Scientist: The target is an Hpt domain-containing protein from Isoptericola: MTGLDPLAAVARAWQDLIDGLEGDAPAVDRFATIWLELLPRRLTSCRRALARGDGELARVRLLSLHSSAVMLGLEDLARSTARCQAALDEDDPGLETARALARDVMVDAQEAAALVSAALGQGRWSKR

The starting nanobody, numbered sequentially along its chain, is: EVQLVESGGGLVQAGGSLRLSCVASGIITDNSVLAWYRQPPGNERDWVATIYGDKTYYADSVKGRFTVSRDNAKNTLYLQMNSLEPEDTATYYCWDWWRSIWGQGTLVTVSS

Computed backbone of the complex, before any changes:
Amino acid sequence: MTGLDPLAAVARAWQDLIDGLEGDAPAVDRFATIWLELLPRRLTSCRRALARGDGELARVRLLSLHSSAVMLGLEDLARSTARCQAALDEDDPGLETARALARDVMVDAQEAAALVSAALGQGRWSKR
Amino acid sequence: EVQLVESGGGLVQAGGSLRLSCVASGIITDNSVLAWYRQPPGNERDWVATIYGDKTYYADSVKGRFTVSRDNAKNTLYLQMNSLEPEDTATYYCWDWWRSIWGQGTLVTVSS
Repeated sequence: MTGLDPLAAVARAWQDLIDGLEGDAPAVDRFATIWLELLPRRLTSCRRALARGDGELARVRLLSLHSSAVMLGLEDLARSTARCQAALDEDDPGLETARALARDVMVDAQEAAALVSAALGQGRWSKR
Repeated sequence: EVQLVESGGGLVQAGGSLRLSCVASGIITDNSVLAWYRQPPGNERDWVATIYGDKTYYADSVKGRFTVSRDNAKNTLYLQMNSLEPEDTATYYCWDWWRSIWGQGTLVTVSS
């Protein structure tokens, strides 16, 4: 069992980012805001790359999604993007497997968007 | 060209209730990430509530008083607002994350 509240994990990750930026909470807020706004286009780009068989572009998009998911404390999305990346690294049937795993990435990204919208509204500049 | 249209705003006494509706001209599903925001007079837009599938999230200032819900068959998002306070006075907007679109807003005025 994970044992972690997803919003609590997000809050801890954002506090770590704030601490690393010498307490600059507005910078973390702006990063998360921009990330949330761009995510639909990034997901579409990734899906299209996989559909076309463009493994190089798909890898770039998945790495970006994975890195930001880790930074923002989005544990499920970090896991699903990592699985999708690993599938692309296999020769056969790597691309077909990655396409199937991309469905999990889309599900996790939708939940991540909901979590980030809530974290921006609940946690900005306040307690936690 | 999907549009969101809010309705149900108006003038209400403190302690009263209102139900806001947001009708989408396109399909809403369990995969939609939808939210309500509000902009009090002279202030920035604040988050109120988000719904995705069976999950709902609320700002601390509205927990226990407001309920967000969705009717996919009608392509409609709702906000039930109970125990209204003057601080709830604002223009209320609905938001569709996937489509990156906002409604035009509906004004709620809560008088003492």

Colleague: All structures and binding outcomes here are model predictions, so experiments might show something different.

Scientist: Could S100→N in the binder weaken the interaction?

Colleague: Unlikely; predicted binding stays similar. In CDR3, S100 only grazes target E37 and P40, and asparagine makes no lasting contact, so that light touch seems to matter little. The starting design remains the parent sequence.

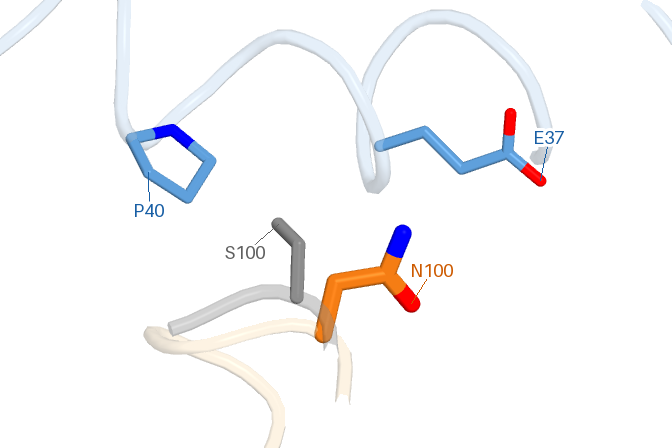
S100→N is shown near target E37 and P40, with the old side chain gray, the new one orange and target residues blue. Dashes in these pictures mark polar contacts in a single prediction; the text goes by what most predictions agree on, which may be fewer bonds.

Scientist: What would you expect from Y52→N with K55→R?

Colleague: Expect much weaker binding. In CDR2, Y52 lies against target Q110 and E111 and hydrogen-bonds to the V107 backbone, while binder K55 forms a salt bridge with E111. The variant has no reliable placement. Arginine keeps the charge, but asparagine lacks the broad ring, which may matter, though the two effects can't be separated.

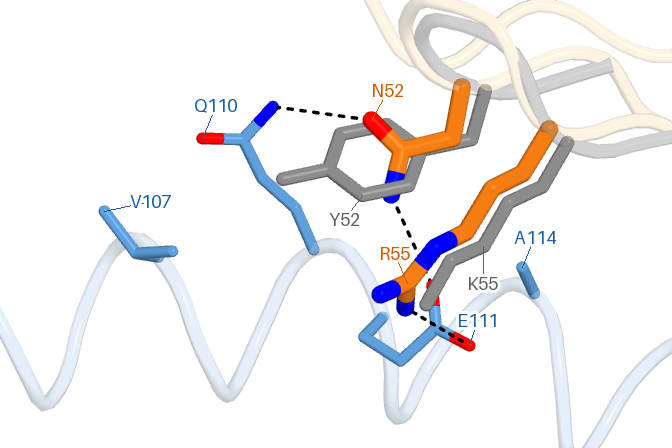
Y52→N and K55→R are shown with target V107, Q110, E111 and A114.

Scientist: Does N31→S favour or disfavour binding?

Colleague: It favours predicted binding and joins the parent sequence. N31 in CDR1 rests against target Q110, whereas the shorter serine only brushes it. The contacts don't explain the gain.

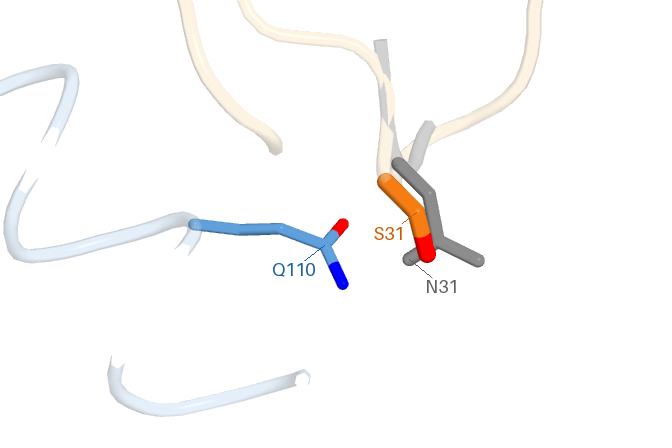
N31→S is shown beside target Q110.

Scientist: Would a variant with W97→L and W98→Y outcompete the parent sequence?

Colleague: No, it is predicted to lose badly. In CDR3, W97 hydrogen-bonds to the backbone of target L36 and nestles among L36, L39, P40, L43, Q110 and A113. Its neighbour W98 covers target P40, L43 and M106. No dependable bound arrangement emerges for the variant. Smaller side chains probably cover this largely hydrophobic patch less well, and leucine's cannot donate a hydrogen bond.

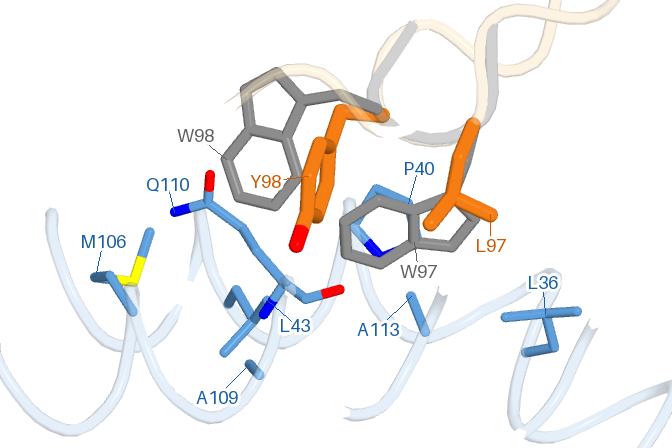
W97→L and W98→Y are overlaid on the parent pose near target L36, P40, L43 and M106.

Scientist: Quick check on Y57→I with W95→L: gain, loss, or wash?

Colleague: A large predicted loss. Y57 in CDR2 sits against target L115 and A118, and W95 in CDR3 meets target L36. The variant's position is uncertain. Both replacements are hydrophobic, so size or ring shape may matter at one site or both.

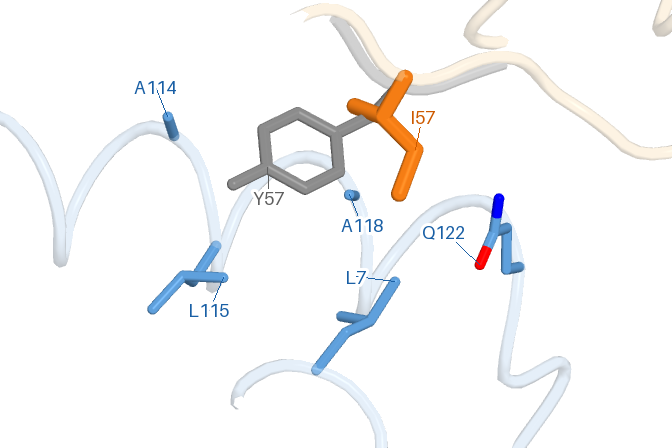
Y57→I is overlaid on the parent pose near target L7, L115 and A118.

Scientist: Would Y52→D with Y57→H be a gain or a loss?

Colleague: A large computed loss, with no clear way of docking. Binder Y52 lies across target Q110, E111 and A114 and bonds to the V107 backbone. Aspartate would remove the ring and put a negative charge near E111. Histidine at 57 would offer target L115 and A118 a smaller, more polar ring. Either could hurt.

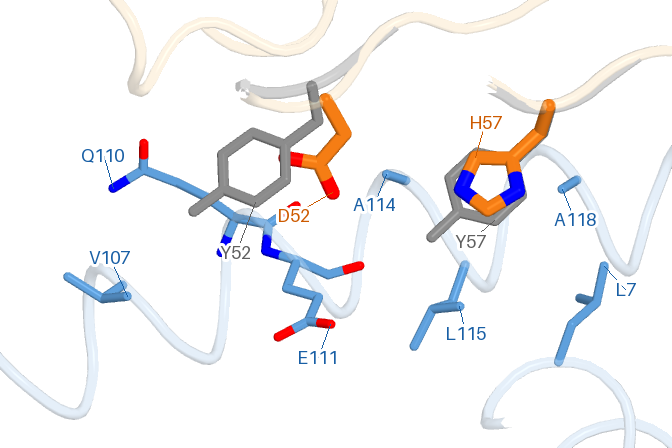
Y52→D and Y57→H are overlaid on the parent pose near target Q110, E111, L115 and A118.

Scientist: Could G53→S with T56→I weaken the interaction?

Colleague: Unlikely; the pair is predicted to strengthen it, and both enter the parent sequence. Neither CDR2 position holds a contact with the target before or after. They might steady the loop carrying binder Y52, K55 and Y57, but that is conjecture.

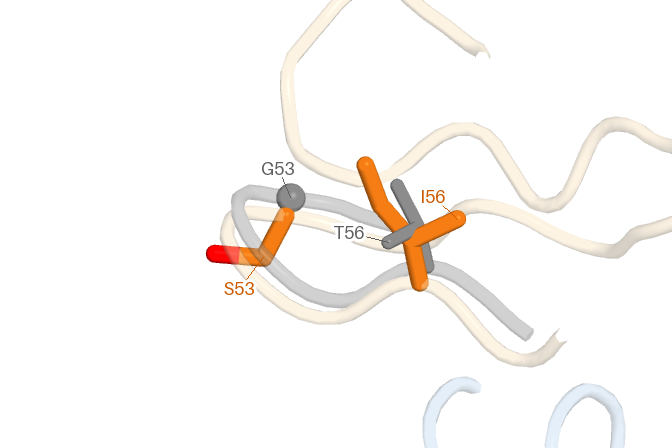
G53→S and T56→I are shown with no target residue close enough to draw.

Scientist: What should I expect from Y52→K with Y57→R?

Colleague: Expect far weaker binding, in a different pose. Binder Y52 normally lies by target Q110, E111 and A114, and Y57 by target L7, L115 and A118. The new lysine instead forms a salt bridge with target D24, and the arginine rests on target G20. These contacts apparently don't compensate for the ones lost.

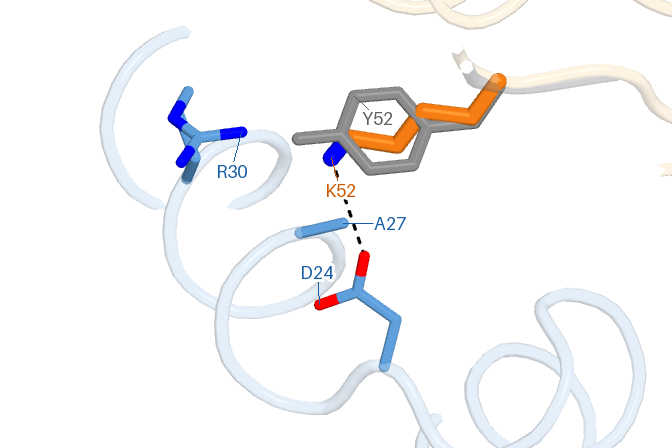
Y52→K is shown near target D24, A27 and R30, with the old binder laid onto the new pose.

Scientist: Comment on whether Y52→T alone favours binding.

Colleague: It strongly disfavours predicted binding, leaving no trustworthy pose. This isolates binder Y52. Threonine keeps a hydroxyl, but is probably too short to replace the ring across target Q110, E111 and A114 or to reach the V107 backbone.

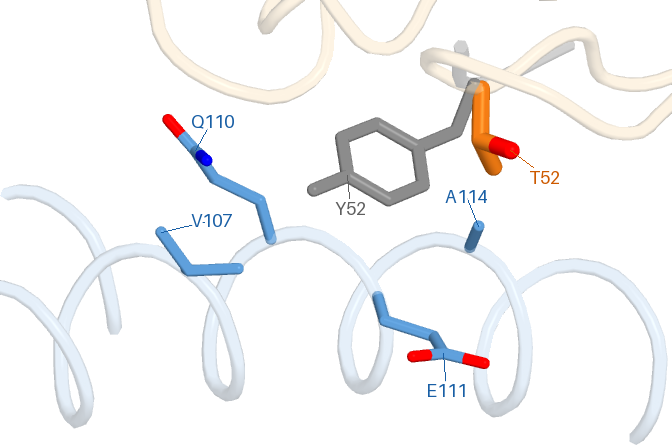
Y52→T is overlaid on the parent pose near target V107, Q110, E111 and A114.

Scientist: Would S31→F with I56→T outcompete the parent sequence?

Colleague: No, it is expected to lose. S31 skims target Q110, and phenylalanine only skims V107 and Q110. Binder position 56 has no lasting contact either way. I56→T undoes half of the earlier helpful pair, but the contacts don't reveal which change is responsible.

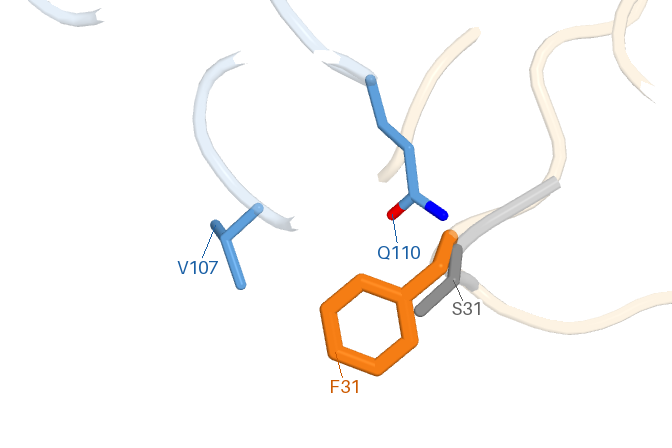
S31→F is shown beside target V107 and Q110.

Scientist: K55→L with W95→Y: gain, loss, or wash?

Colleague: A large modelled loss, and the binder can't be placed reliably. Leucine cannot reproduce K55's salt bridge with target E111, and tyrosine offers target L36 less surface than W95 does. Either or both could account for it.

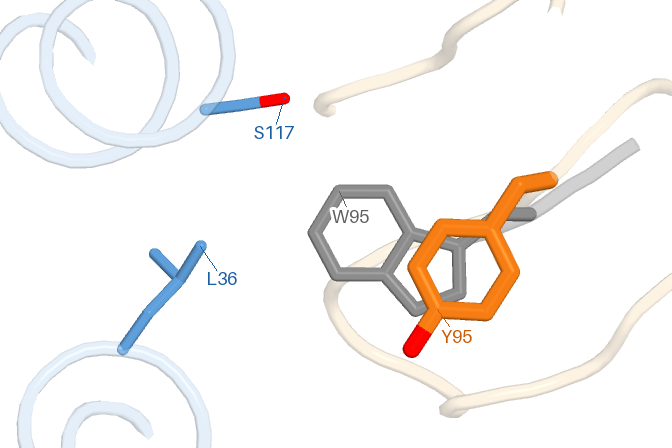
W95→Y is shown with target L36 and S117.

Scientist: Would R99→G with S100→N be a gain or a loss?

Colleague: A predicted gain, so the parent sequence takes both. CDR3 position 99 has no persistent target contact as either residue, and N100 gives up serine's faint touch on target E37 and P40. S100→N alone is neutral in the starting design, which hints at R99→G or the combination. Glycine might let the loop settle differently, but the contacts give no explanation.

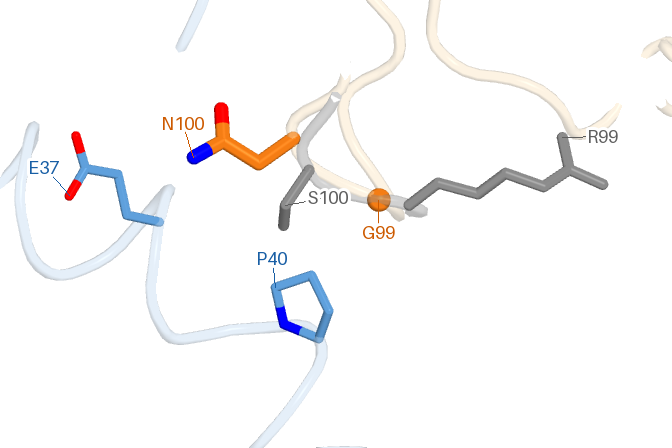
R99→G and S100→N are shown near target E37 and P40.

Scientist: Could Y57→M with W98→Y weaken the interaction?

Colleague: Yes, it is predicted to weaken it greatly, with no well-defined complex. Flexible methionine may be a poor substitute for the flat Y57 ring against target L7, L115 and A118. Tyrosine at 98 may not span target P40, L43 and M106 as tryptophan does.

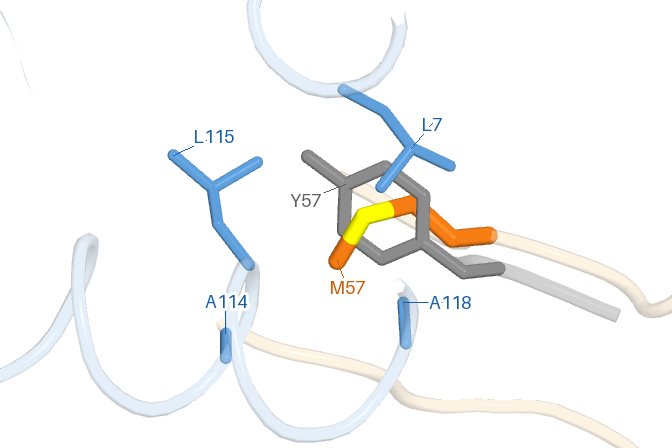
Y57→M is shown with target L7, A114, L115 and A118.

Scientist: What would you expect from Y57→R with Y58→R?

Colleague: Expect much weaker binding, with the pose unresolved. Binder Y57 covers the nonpolar target residues L7, L115 and A118, where a charge would probably be unwelcome. Its CDR2 neighbour Y58 only glances off target Q122, though that doesn't rule out a share in the loss.

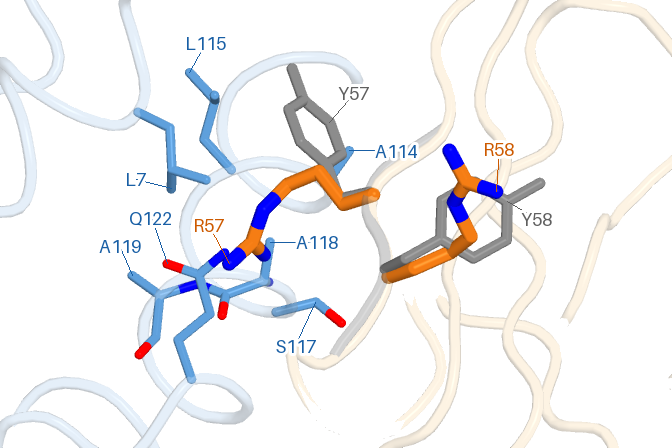
Y57→R and Y58→R are overlaid on the parent pose near target L7, L115, A118 and Q122.

Scientist: Does Y52→R with W95→L favour or disfavour binding?

Colleague: It heavily disfavours computed binding. In this parent sequence Y52 still lies on target Q110, E111 and A114, though without the V107 hydrogen bond, and binder W95 meets target L36. Arginine could in principle pair with E111, yet no convincing pose appears. The loss of aromatic surface is a plausible cause.

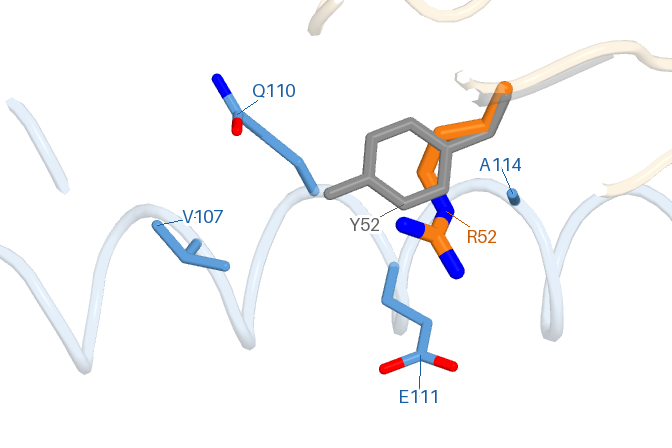
Y52→R is overlaid on the parent pose near target Q110, E111 and A114.

Scientist: Would Y52→I with W97→M outcompete the parent sequence?

Colleague: No, it is predicted to fall far behind, with no settled placement. Isoleucine removes the ring lying on target Q110, E111 and A114. Methionine lacks both the indole NH and the breadth of W97, which bonds to the target's L36 backbone and contacts L36, L39, P40, Q110 and A113. Hydrophobicity alone again seems insufficient.

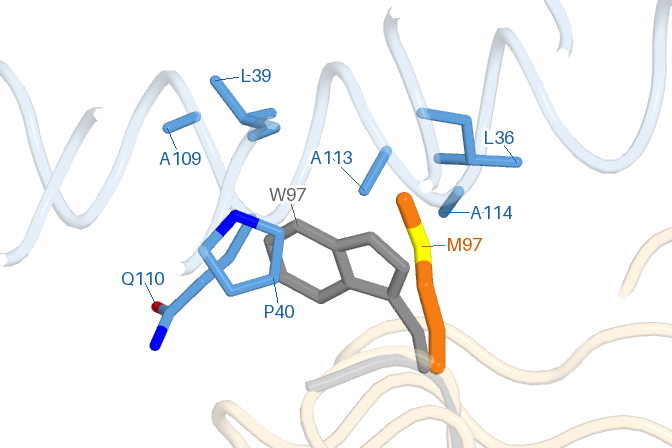
W97→M is overlaid on the parent pose near target L36, L39, P40, Q110 and A113.

Scientist: Quick check on V33→S with T50→Q: gain, loss, or wash?

Colleague: A large predicted loss. V33 in CDR1 fits against target Q110, A113 and A114, while serine has just a backbone hydrogen bond with Q110. In CDR2, Q50 keeps threonine's contact with target A114 and its hydrogen bond to S117, and also presses against S117. Lost nonpolar packing at 33 or crowding at 50 might outweigh the added bond.

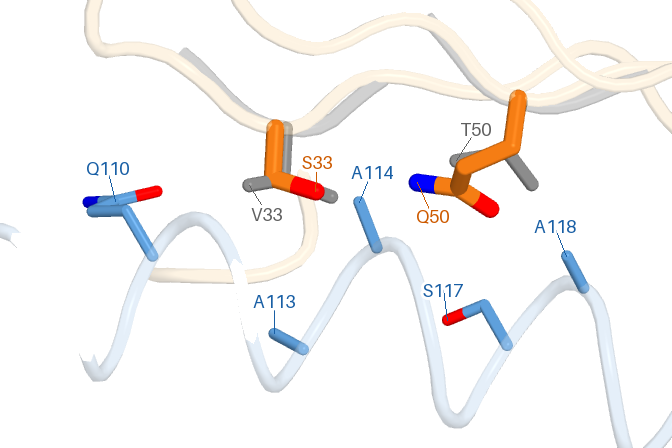
V33→S and T50→Q are shown with target Q110, A113, A114 and S117.

Scientist: Would Y52→D with Y58→G be a gain or a loss?

Colleague: A large loss in the predictions, without a credible pose. Aspartate again replaces the ring beside target E111 with a charge likely to repel it. Binder Y58 makes only a marginal contact with target Q122, but glycine might also loosen the binder's backbone.

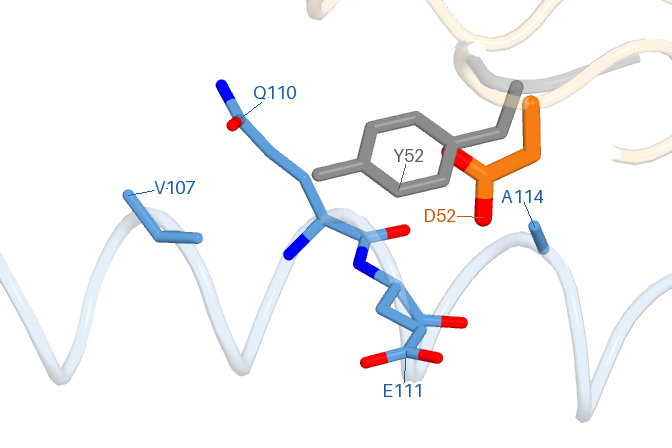
Y52→D is overlaid on the parent pose near target Q110, E111 and A114.

Scientist: Could S31→Y weaken the interaction?

Colleague: Unlikely; modelled binding stays about the same, and the parent sequence keeps serine. Tyrosine leans on target Q110, which serine hardly reaches. There seems to be room for a ring, but the extra contact brings no evident benefit.

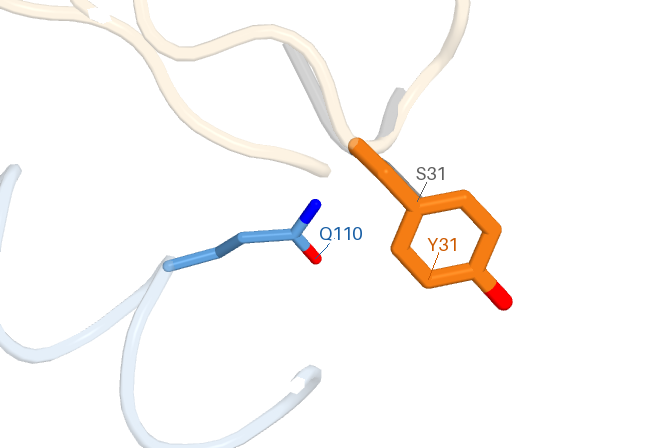
S31→Y is shown beside target Q110.

Scientist: Which design comes out best overall?

Colleague: The one carrying N31→S, G53→S, T56→I, R99→G and S100→N. It is predicted to bind far better than the start, with a confidently modelled interface: EVQLVESGGGLVQAGGSLRLSCVASGIITDSSVLAWYRQPPGNERDWVATIYSDKIYYADSVKGRFTVSRDNAKNTLYLQMNSLEPEDTATYYCWDWWGNIWGQGTLVTVSS

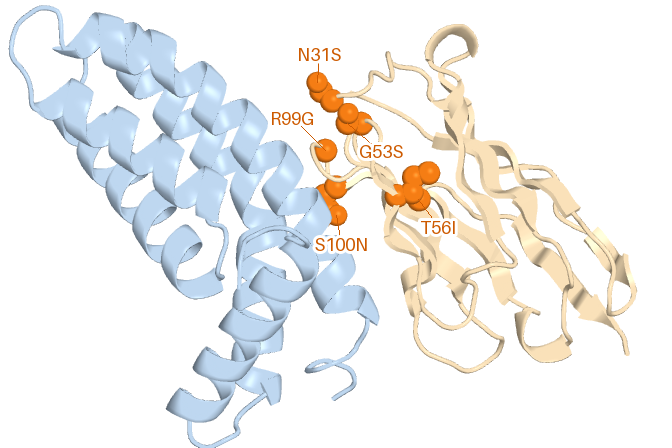
The final complex shows the target in pale blue and the binder in pale orange, with side chains that differ from the start as orange spheres.

Scientist: So what does this target want from a binder?

Colleague: The predictions favour broad aromatic side chains against its helices. Binder W95, W97 and W98 cover the hydrophobic patch around target L36, L39, P40, L43 and M106, with W97 also bonding to the L36 backbone. Binder Y52 lies over target Q110, E111 and A114, and Y57 over target L7, L115 and A118. The case for Y52 is the most direct, since the others are only changed in pairs.

Around these, the favoured design keeps a compact nonpolar V33 against target A113 and A114, a small polar T50 bonded to target S117, and a positive K55 paired with target E111. Framework W47, never varied, rests on target A118, G121 and Q122.

The predictions argue against swapping the interface rings for smaller, aliphatic or charged side chains, and against combining serine at 33 with glutamine at 50. They favour keeping that core and adjusting nearby loop positions, where the retained changes make little or no contact with the target.